Designing a minibinder against a Bacteroidota bleomycin resistance protein

Target sequence: MISQIIPKLPFIDKQKTIDYYTNLGFEFVSDYGNYLIAVYNHSELHFFEFKDLMPTKSDFMLYLKISNNIDKFFDQIKAKNIEIHPNGTLETKPWHMKEFSLLDPNGTLLTFGEKV

Starting binder, 79 residues: SNRDAMIAWGKKAIEILSNPNLTRPQVNLMISQLKNFVEAMPPSDKELVSLAIEALEKAKKLAPDSAEVDRLLKKARSS

Here is the predicted structure of the unmutated complex.
């Protein structure tokens, strides 16, 4: 019986990654030097050091489902001056999801979606 | 109509993927959305299938090592 699935994402610069995800609403609860643990409500996100990663060639990605008003979340993201992915601004897609995307400092693609 | 939205999205995807300077994360966003497009399109709709194939061929040029693009091309071409 699986009780939790925990994504592991890369970081190149520790402080930039901490600042980015803290600004996004995560709380960093552990720092082991080359490994970080962040939480958001009941979810965990882990980060491993990847100094040689080129952000423009990164294949890391995560889909985050929004259950309580993606429009409000998007407005909060924009109010914090977090850059929206240029081809991923908030839009209702013909597959019945309202989505937007971000790139973190490591080139990780974060897509947020709410069923509409 | 939803079909009109799919046509508009397909044409926009082709335009975006025509930029040879897209980064890997930018291409990956488009590939992820193309997956959803191919899954949502009626396989009998030749216009939508044609848009999907054209966009996927451009994505293949930008990400020639993508197994996902290969899989989606195979699916769309066999429709």
């Amino acid at each position: 019986m699986i009780s939790q699935i925990i994504p592991k994402l890369p970081f190149i610069d520790k402080q930039k990654t901490i600042d980015y995800y803290t600004n996004l609403g995560f709380e960093f609860v552990s720092d082991y030097g080359n490994y970080l643990i962040a939480v958001y409500n009941h979810s965990e996100l882990h980060f491993f050091e990847f100094k040689d990663l080129m952000p423009t060639k990164s294949d890391f990605m995560l889909y985050l489902k929004i259950s309580n008003n993606i429009d409000k979340f998007f407005d909060q993201i924009k109010a914090k001056n977090i850059e929206i992915h240029p081809n991923g601004t908030l839009e209702t897609k013909p597959w019945h999801m309202k989505e937007f995307s971000l790139l973190d400092p490591n080139g990780t693609l974060l897509t947020f979606g709410e069923k509409v | 109509s939803n079909r009109d939205a799919m046509i508009a999205w397909g044409k926009k995807a082709i335009e975006i993927l025509s930029n040879p300077n897209l980064t890997r994360p930018q291409v990956n966003l488009m590939i992820s959305q193309l997956k959803n497009f191919v899954e949502a399109m009626p396989p009998s709709d030749k216009e939508l299938v044609s848009l999907a194939i054209e966009a996927l061929e451009k994505a293949k040029k930008l990400a020639p090592d993508s197994a996902e693009v290969d899989r989606l091309l195979k699916k769309a071409r066999s429709s």

The site spans strands and loops of the target. At one end, target Pro94 and Trp95 meet binder helices 1 and 2. At the other, the target loop from Thr56 to Asp59 faces the beginning of helix 2. Between them lie target His85, Asn87 and the strand residues Ser101, Leu103 and Leu109. All structures and binding changes here are computed, with none measured in the lab.

Every mutation is in the binder, and each design is compared with the parent sequence, meaning the best one so far.

1. Q: What does M6I do in helix 1? A: The modelled interface deteriorates. Binder Met6 rests against target Pro94, and so does isoleucine. The shorter, branched side chain may fit less comfortably, but the contacts alone do not explain the loss.

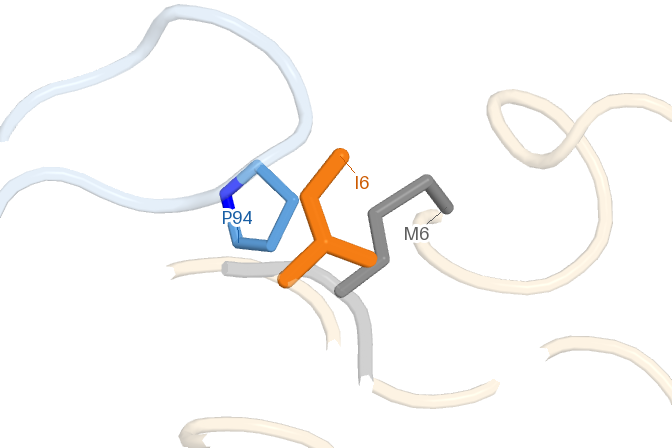
M6I beside target Pro94, with the old side chain in gray, the new one in orange and target residues in blue. Here and below, any dashes link polar atoms that lie close in one sampled model; some don't hold up in repeat predictions, and the text doesn't count them.

2. Q: How does M6V fare at the same position? A: It is expected to reduce affinity. Valine also reaches target Pro94, so again no contact goes missing. Like isoleucine, it branches next to the backbone, a shape that may suit this spot poorly.

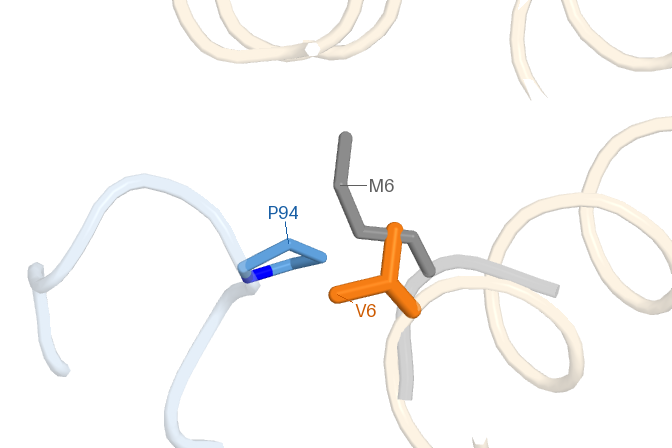
M6V beside target Pro94.

3. Q: What follows from L29V in helix 2? A: The modelled interface deteriorates. Binder Leu29 lies across target His85, Ser101 and Leu109, whereas valine no longer reaches Ser101. Binder Gln33 and Phe37 pick up contacts with target Lys93 and Trp95, respectively, but these apparently cannot offset a smaller side chain over the strands.

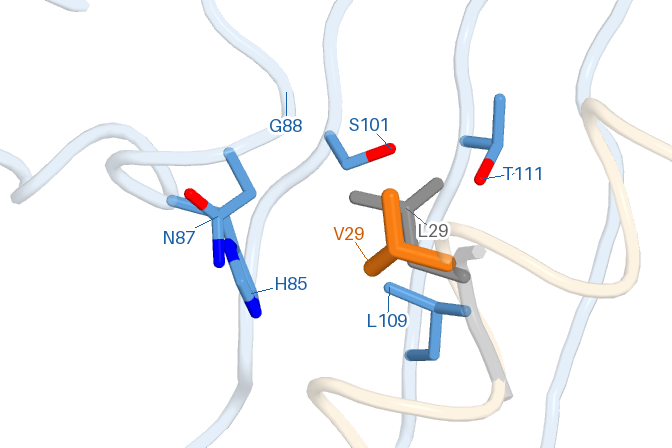
L29V with nearby target residues, including His85, Ser101 and Leu109.

4. Q: What happens with N28S/Q33A, both in helix 2? A: The modelled interface deteriorates severely, and the binder cannot be placed reliably. In the parent sequence, Asn28 hydrogen-bonds to target Asp59 and touches Met61, while Gln33 leans on target Trp95. Shortening both could remove support at two separate points, though their effects cannot be told apart.

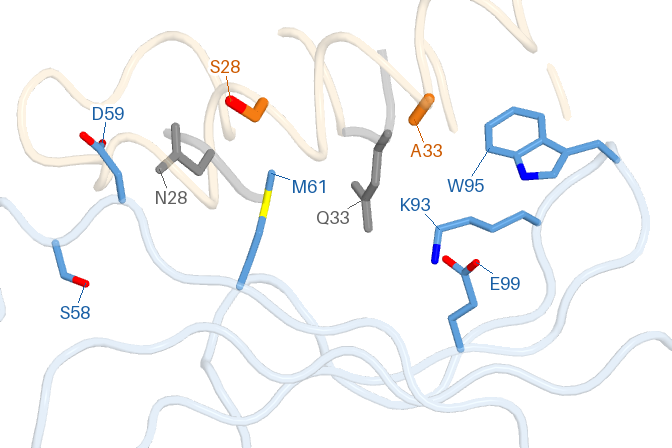
N28S/Q33A with target residues including Asp59, Met61 and Trp95.

5. Q: What is the effect of Q26D, early in helix 2? A: It is expected to enhance affinity. Binder Gln26 merely rests against target His85, while aspartate forms a hydrogen bond with it. A short carboxylate is a good acceptor for a histidine ring, which plausibly explains the gain. This design becomes the parent sequence.

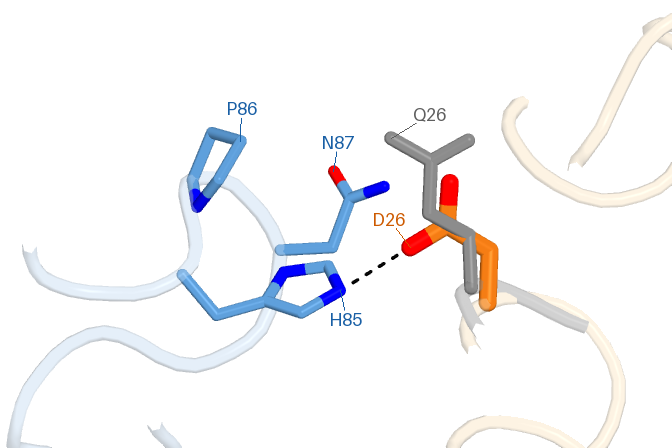
Q26D beside target His85, Pro86 and Asn87.

6. Q: How does A5L/W9F/A76V, in helices 1 and 4, compare? A: The modelled interface improves. Binder Ala5 only grazes target Pro94, but leucine settles against it. Phe9 meets both Pro94 and Trp95, where this parent's Trp9 meets only Trp95, and binder Asn2 gains a hydrogen bond to the Pro94 backbone. Position 76 has no lasting target contact either way. Closer nonpolar packing around the proline ring is a likely reason, although no mutation is isolated. All three are carried forward.

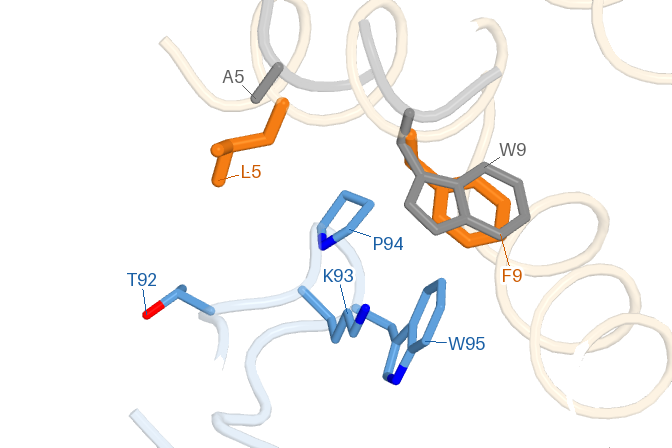
W9F and A5L beside target Thr92, Lys93, Pro94 and Trp95.

7. Q: What comes of L5T/R24H, in helices 1 and 2? A: Predicted affinity falls. Binder Thr5 still touches target Pro94, with less nonpolar surface than leucine. His24 keeps the backbone hydrogen bond to target Thr56 and adds hydrogen bonds to Asp59 and the Lys57 backbone, but arginine's salt bridge with Asp59 is gone. The lost charge pair, the smaller residue at 5, or both may be responsible.

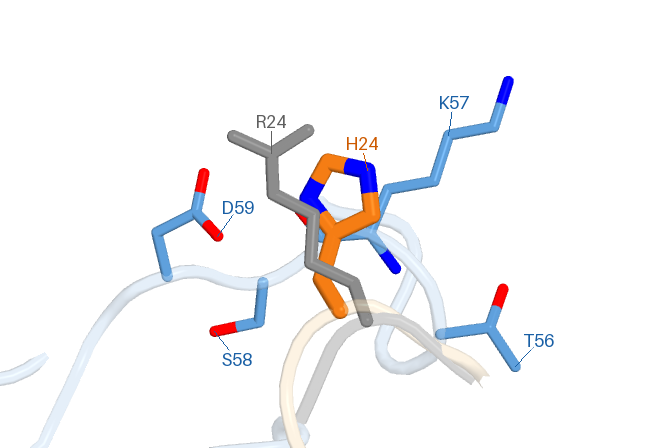
R24H beside target Thr56, Lys57, Ser58 and Asp59.

8. Q: What does F9M/L22S/P25N do across helix 1, the following loop and helix 2? A: The modelled interface deteriorates sharply. Binder Met9 retains target Pro94 and Trp95, and Ser22 gives up only a marginal touch on target Asn87. Asn25 keeps target Leu103 and hydrogen-bonds to the Gly107 backbone, but loses proline's contact with Thr56. Binder Thr23 and the Arg24 backbone also release Thr56, and Leu5 leaves Pro94. New hydrogen bonds from binder Asp26 and Asn28 do not rescue what looks like a shifted fit.

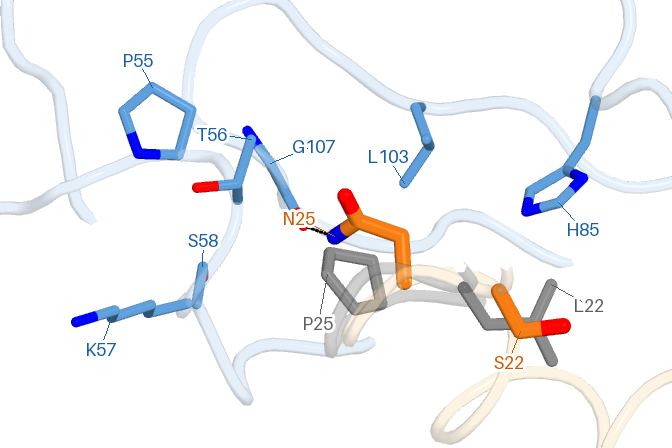
P25N and L22S with target residues including Thr56, Leu103 and Gly107.

9. Q: What about L22N/N28R/L29F, in that loop and helix 2? A: It is expected to reduce affinity greatly. Binder Asn22 has no stable target contact. Arg28 forms a salt bridge with target Asp59 but loses Met61. Phe29 keeps target Ser101 and Leu109 while trading His85 for Asn87 and Gly88, and binder Gln33 gains hydrogen bonds to target Lys93 and Glu99. These contacts look favorable and leave the drop unexplained.

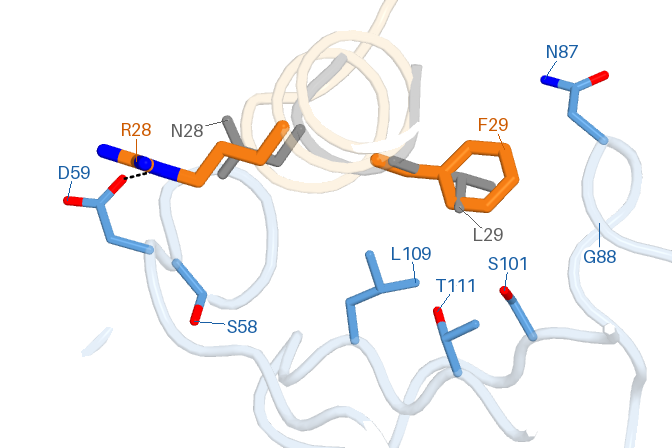
L29F and N28R with target residues including Asp59, Asn87, Ser101 and Leu109.

10. Q: Where does L5Q/R24T leave the interface? A: It deteriorates in the model. Binder Gln5 only brushes target Pro94, and binder Asn2 loses its hold on that residue. Thr24 keeps the backbone pairing with target Thr56 and adds another hydrogen bond there, but no longer reaches Asp59. As in design 7, nonpolar bulk at 5 and positive charge at 24 disappear together, so either could matter.

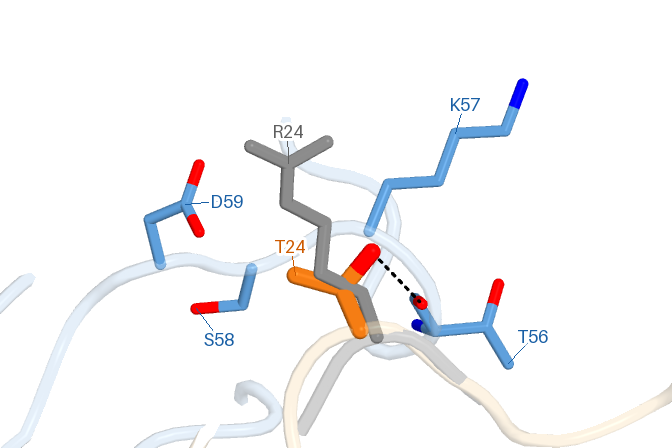
R24T beside target Thr56, Lys57, Ser58 and Asp59.

11. Q: How does M6A/N28M/L29F perform? A: The modelled interface is about as good as before, and the parent sequence stays. Binder Ala6 still touches target Pro94. Met28 lies against target Asp59 and Met61 without asparagine's hydrogen bond, while Phe29 and Gln33 repeat their contacts from design 9. Phenylalanine can therefore be accommodated in this combination, which suggests that the earlier drop involves L22N or N28R.

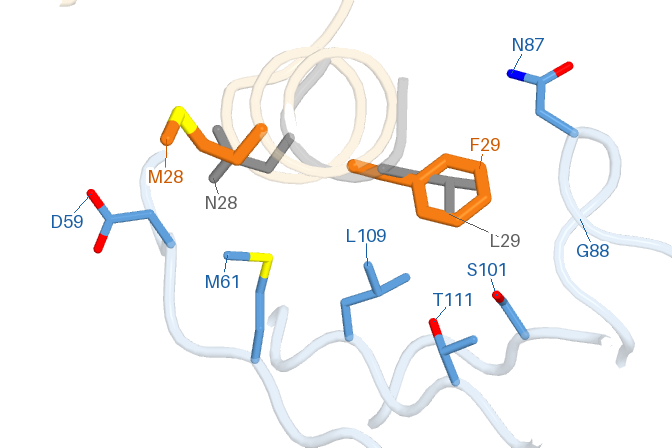
L29F and N28M with target residues including Asp59, Met61, Ser101 and Leu109.

12. Q: What does M6R bring to helix 1? A: A large fall in predicted affinity. Arginine only skims target Pro94 and His96. Binder Asn2 loses its hydrogen bond and packing at Pro94, and binder Ile16 leaves target Asn87. A long, charged side chain beside this nonpolar ring seems to unsettle helix 1 well beyond the mutated position.

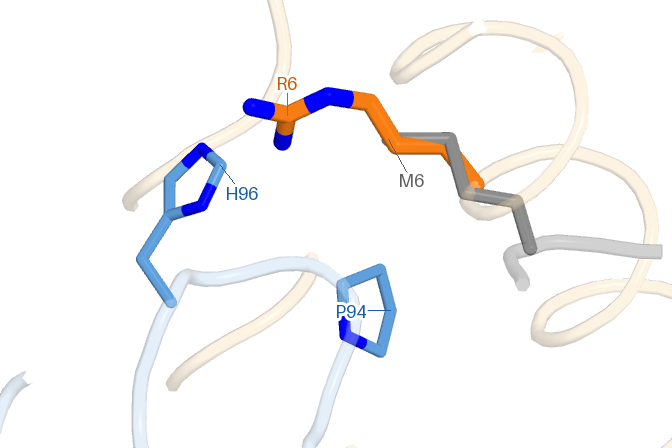
M6R beside target Pro94 and His96.

13. Q: What results from N2M/D26Y/A40K, in helices 1 and 2? A: The modelled interface deteriorates drastically, leaving no trustworthy binding arrangement. In the parent sequence, Asn2 hydrogen-bonds to the target Pro94 backbone, Asp26 does so to His85, and Ala40 sits against Trp95. Lost polar partners or crowding by larger side chains could each contribute, but the new contacts are unknown.

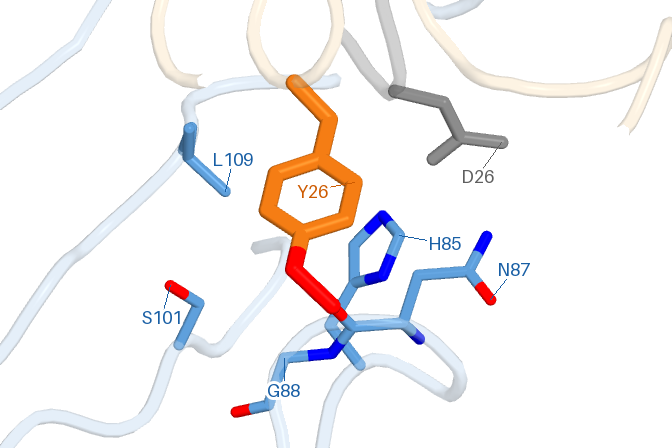
D26Y with target residues including His85, Asn87 and Leu109.

14. Q: How does helix 2 respond to D26S/N36H? A: The pair is expected to reduce affinity. Binder Ser26 still hydrogen-bonds to target His85 but no longer packs against it, and His36 touches target Trp95 as asparagine does. A neutral hydroxyl may be a weaker partner for His85 than a carboxylate, although N36H could share the cost.

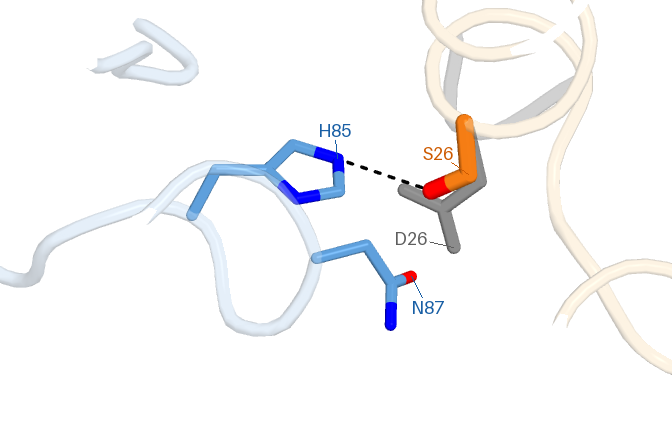
D26S beside target His85 and Asn87.

15. Q: What does P25K do near the start of helix 2? A: The modelled interface deteriorates markedly. Binder Pro25 nestles against target Thr56, Leu103 and Gly107, of which lysine keeps only Leu103. Binder Thr23 and the Arg24 backbone again release Thr56, and Asn2 loses its packing on target Pro94. Arg24 and Asp26 find new hydrogen bonds to the target Lys57 backbone and Asn87, respectively, without making up the loss. Together with design 8, this suggests that the compact, rigid proline positions its neighbors against the target loop.

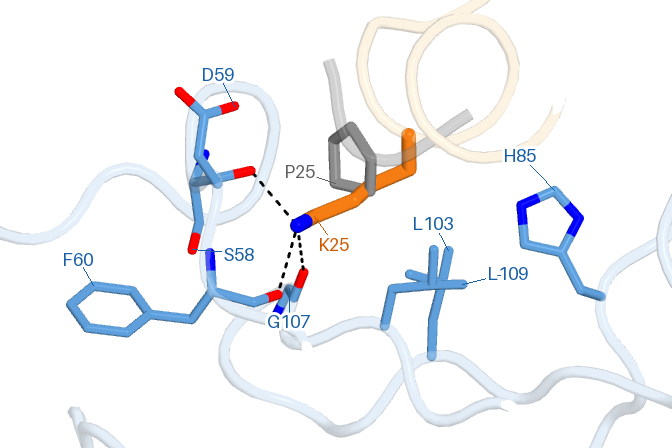
P25K with target residues including Ser58, Leu103 and Gly107.

16. Q: What is the effect of M6G/T23E, in helix 1 and the following loop? A: The modelled interface improves. Binder Gly6 has only a glancing contact with target Pro94, and Glu23 rests on target Thr56 as threonine does. Elsewhere, binder Phe37 gains target Pro94 and Trp95, and Asp26 adds a hydrogen bond to target Asn87. Binder Pro25 gives up target Gly107, while Leu29 gives up His85 and Ser101. Removing the side chain at 6 may let the helices settle differently, but neither mutation is tested alone. Both enter the parent sequence.

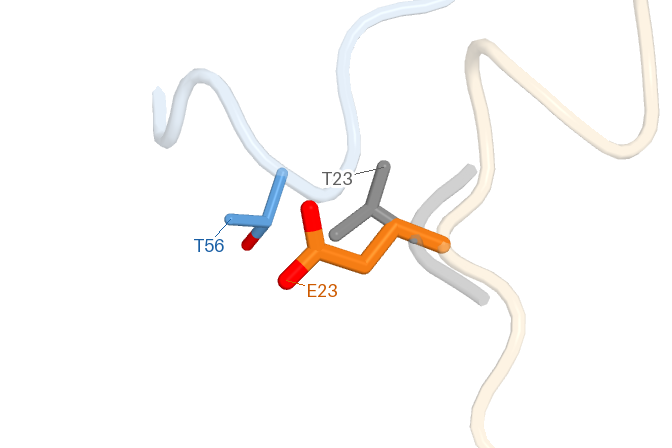
T23E beside target Thr56.

17. Q: How does N2D/N28K/Q33E fare? A: It is expected to reduce affinity substantially. Binder Asp2 loses the hydrogen bond to the target Pro94 backbone. Lys28 touches target Asp59 and Met61, but its hydrogen bonds go to the Ser58 and Phe60 backbone instead of Asp59. Glu33 keeps target Trp95 and forms a salt bridge with Lys93, yet sits near the like-charged Glu99. Binder Glu23 and the Arg24 backbone also let go of target Thr56. Repulsion and a displaced helix are both plausible causes.

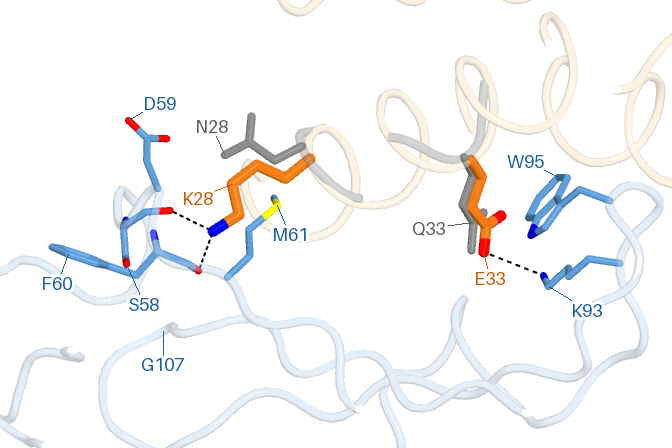
N28K and Q33E with target residues including Ser58, Asp59, Phe60, Lys93 and Trp95.

18. Q: What happens in helix 1 with L5W/F9M? A: The modelled interface deteriorates steeply. Binder Trp5 touches target Thr92 and Pro94, as leucine does in this parent, and Met9 keeps Pro94 and Trp95. The unchanged partners offer no explanation. Tryptophan may be too bulky, or methionine, also present in design 8, may be a poor substitute for an aromatic ring.

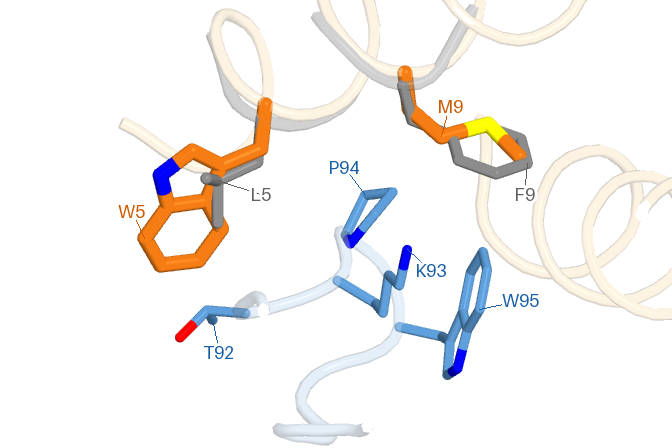
L5W/F9M beside target Thr92, Lys93, Pro94 and Trp95.

The best overall is design 16, which carries A5L/M6G/W9F/T23E/Q26D/A76V. Its interface is modelled with confidence and is predicted to be far better than the starting one.

Final sequence: SNRDLGIAFGKKAIEILSNPNLERPDVNLMISQLKNFVEAMPPSDKELVSLAIEALEKAKKLAPDSAEVDRLLKKVRSS

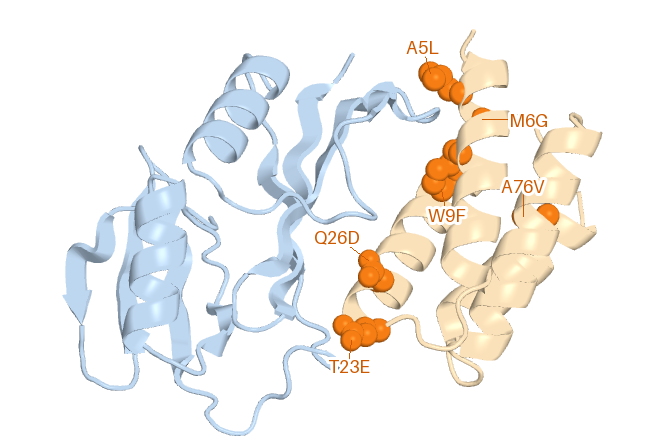
The final complex, with the target in pale blue, the binder in pale orange and the side chains that differ from the start as orange spheres.

What does this target want from a binder? Around target Pro94 and Trp95, the predictions favor a nonpolar cluster of binder Leu5, Phe9, Phe37 and Ala40, bordered by Gln33 and Asn36, with Asn2 hydrogen-bonding to the target backbone. Position 6 can be very small, whereas isoleucine, valine and especially arginine are disfavored.

At the target's Thr56 to Asp59 loop, the predictions favor binder Pro25, a positively charged Arg24 and a neutral Asn28, with Glu23 alongside. Every design seen to lose the backbone hydrogen bond between binder Arg24 and target Thr56 fares much worse. In the middle of the site, they favor aspartate at binder position 26, facing target His85 and Asn87, and a nonpolar side chain larger than valine at 29, over target Leu109.

The models argue against replacing Pro25 and, less firmly because these changes come in combinations, against a positive charge at 28, a negative charge at 33 or methionine at 9. They also give no assurance that an added hydrogen bond or salt bridge pays for disturbing the existing fit.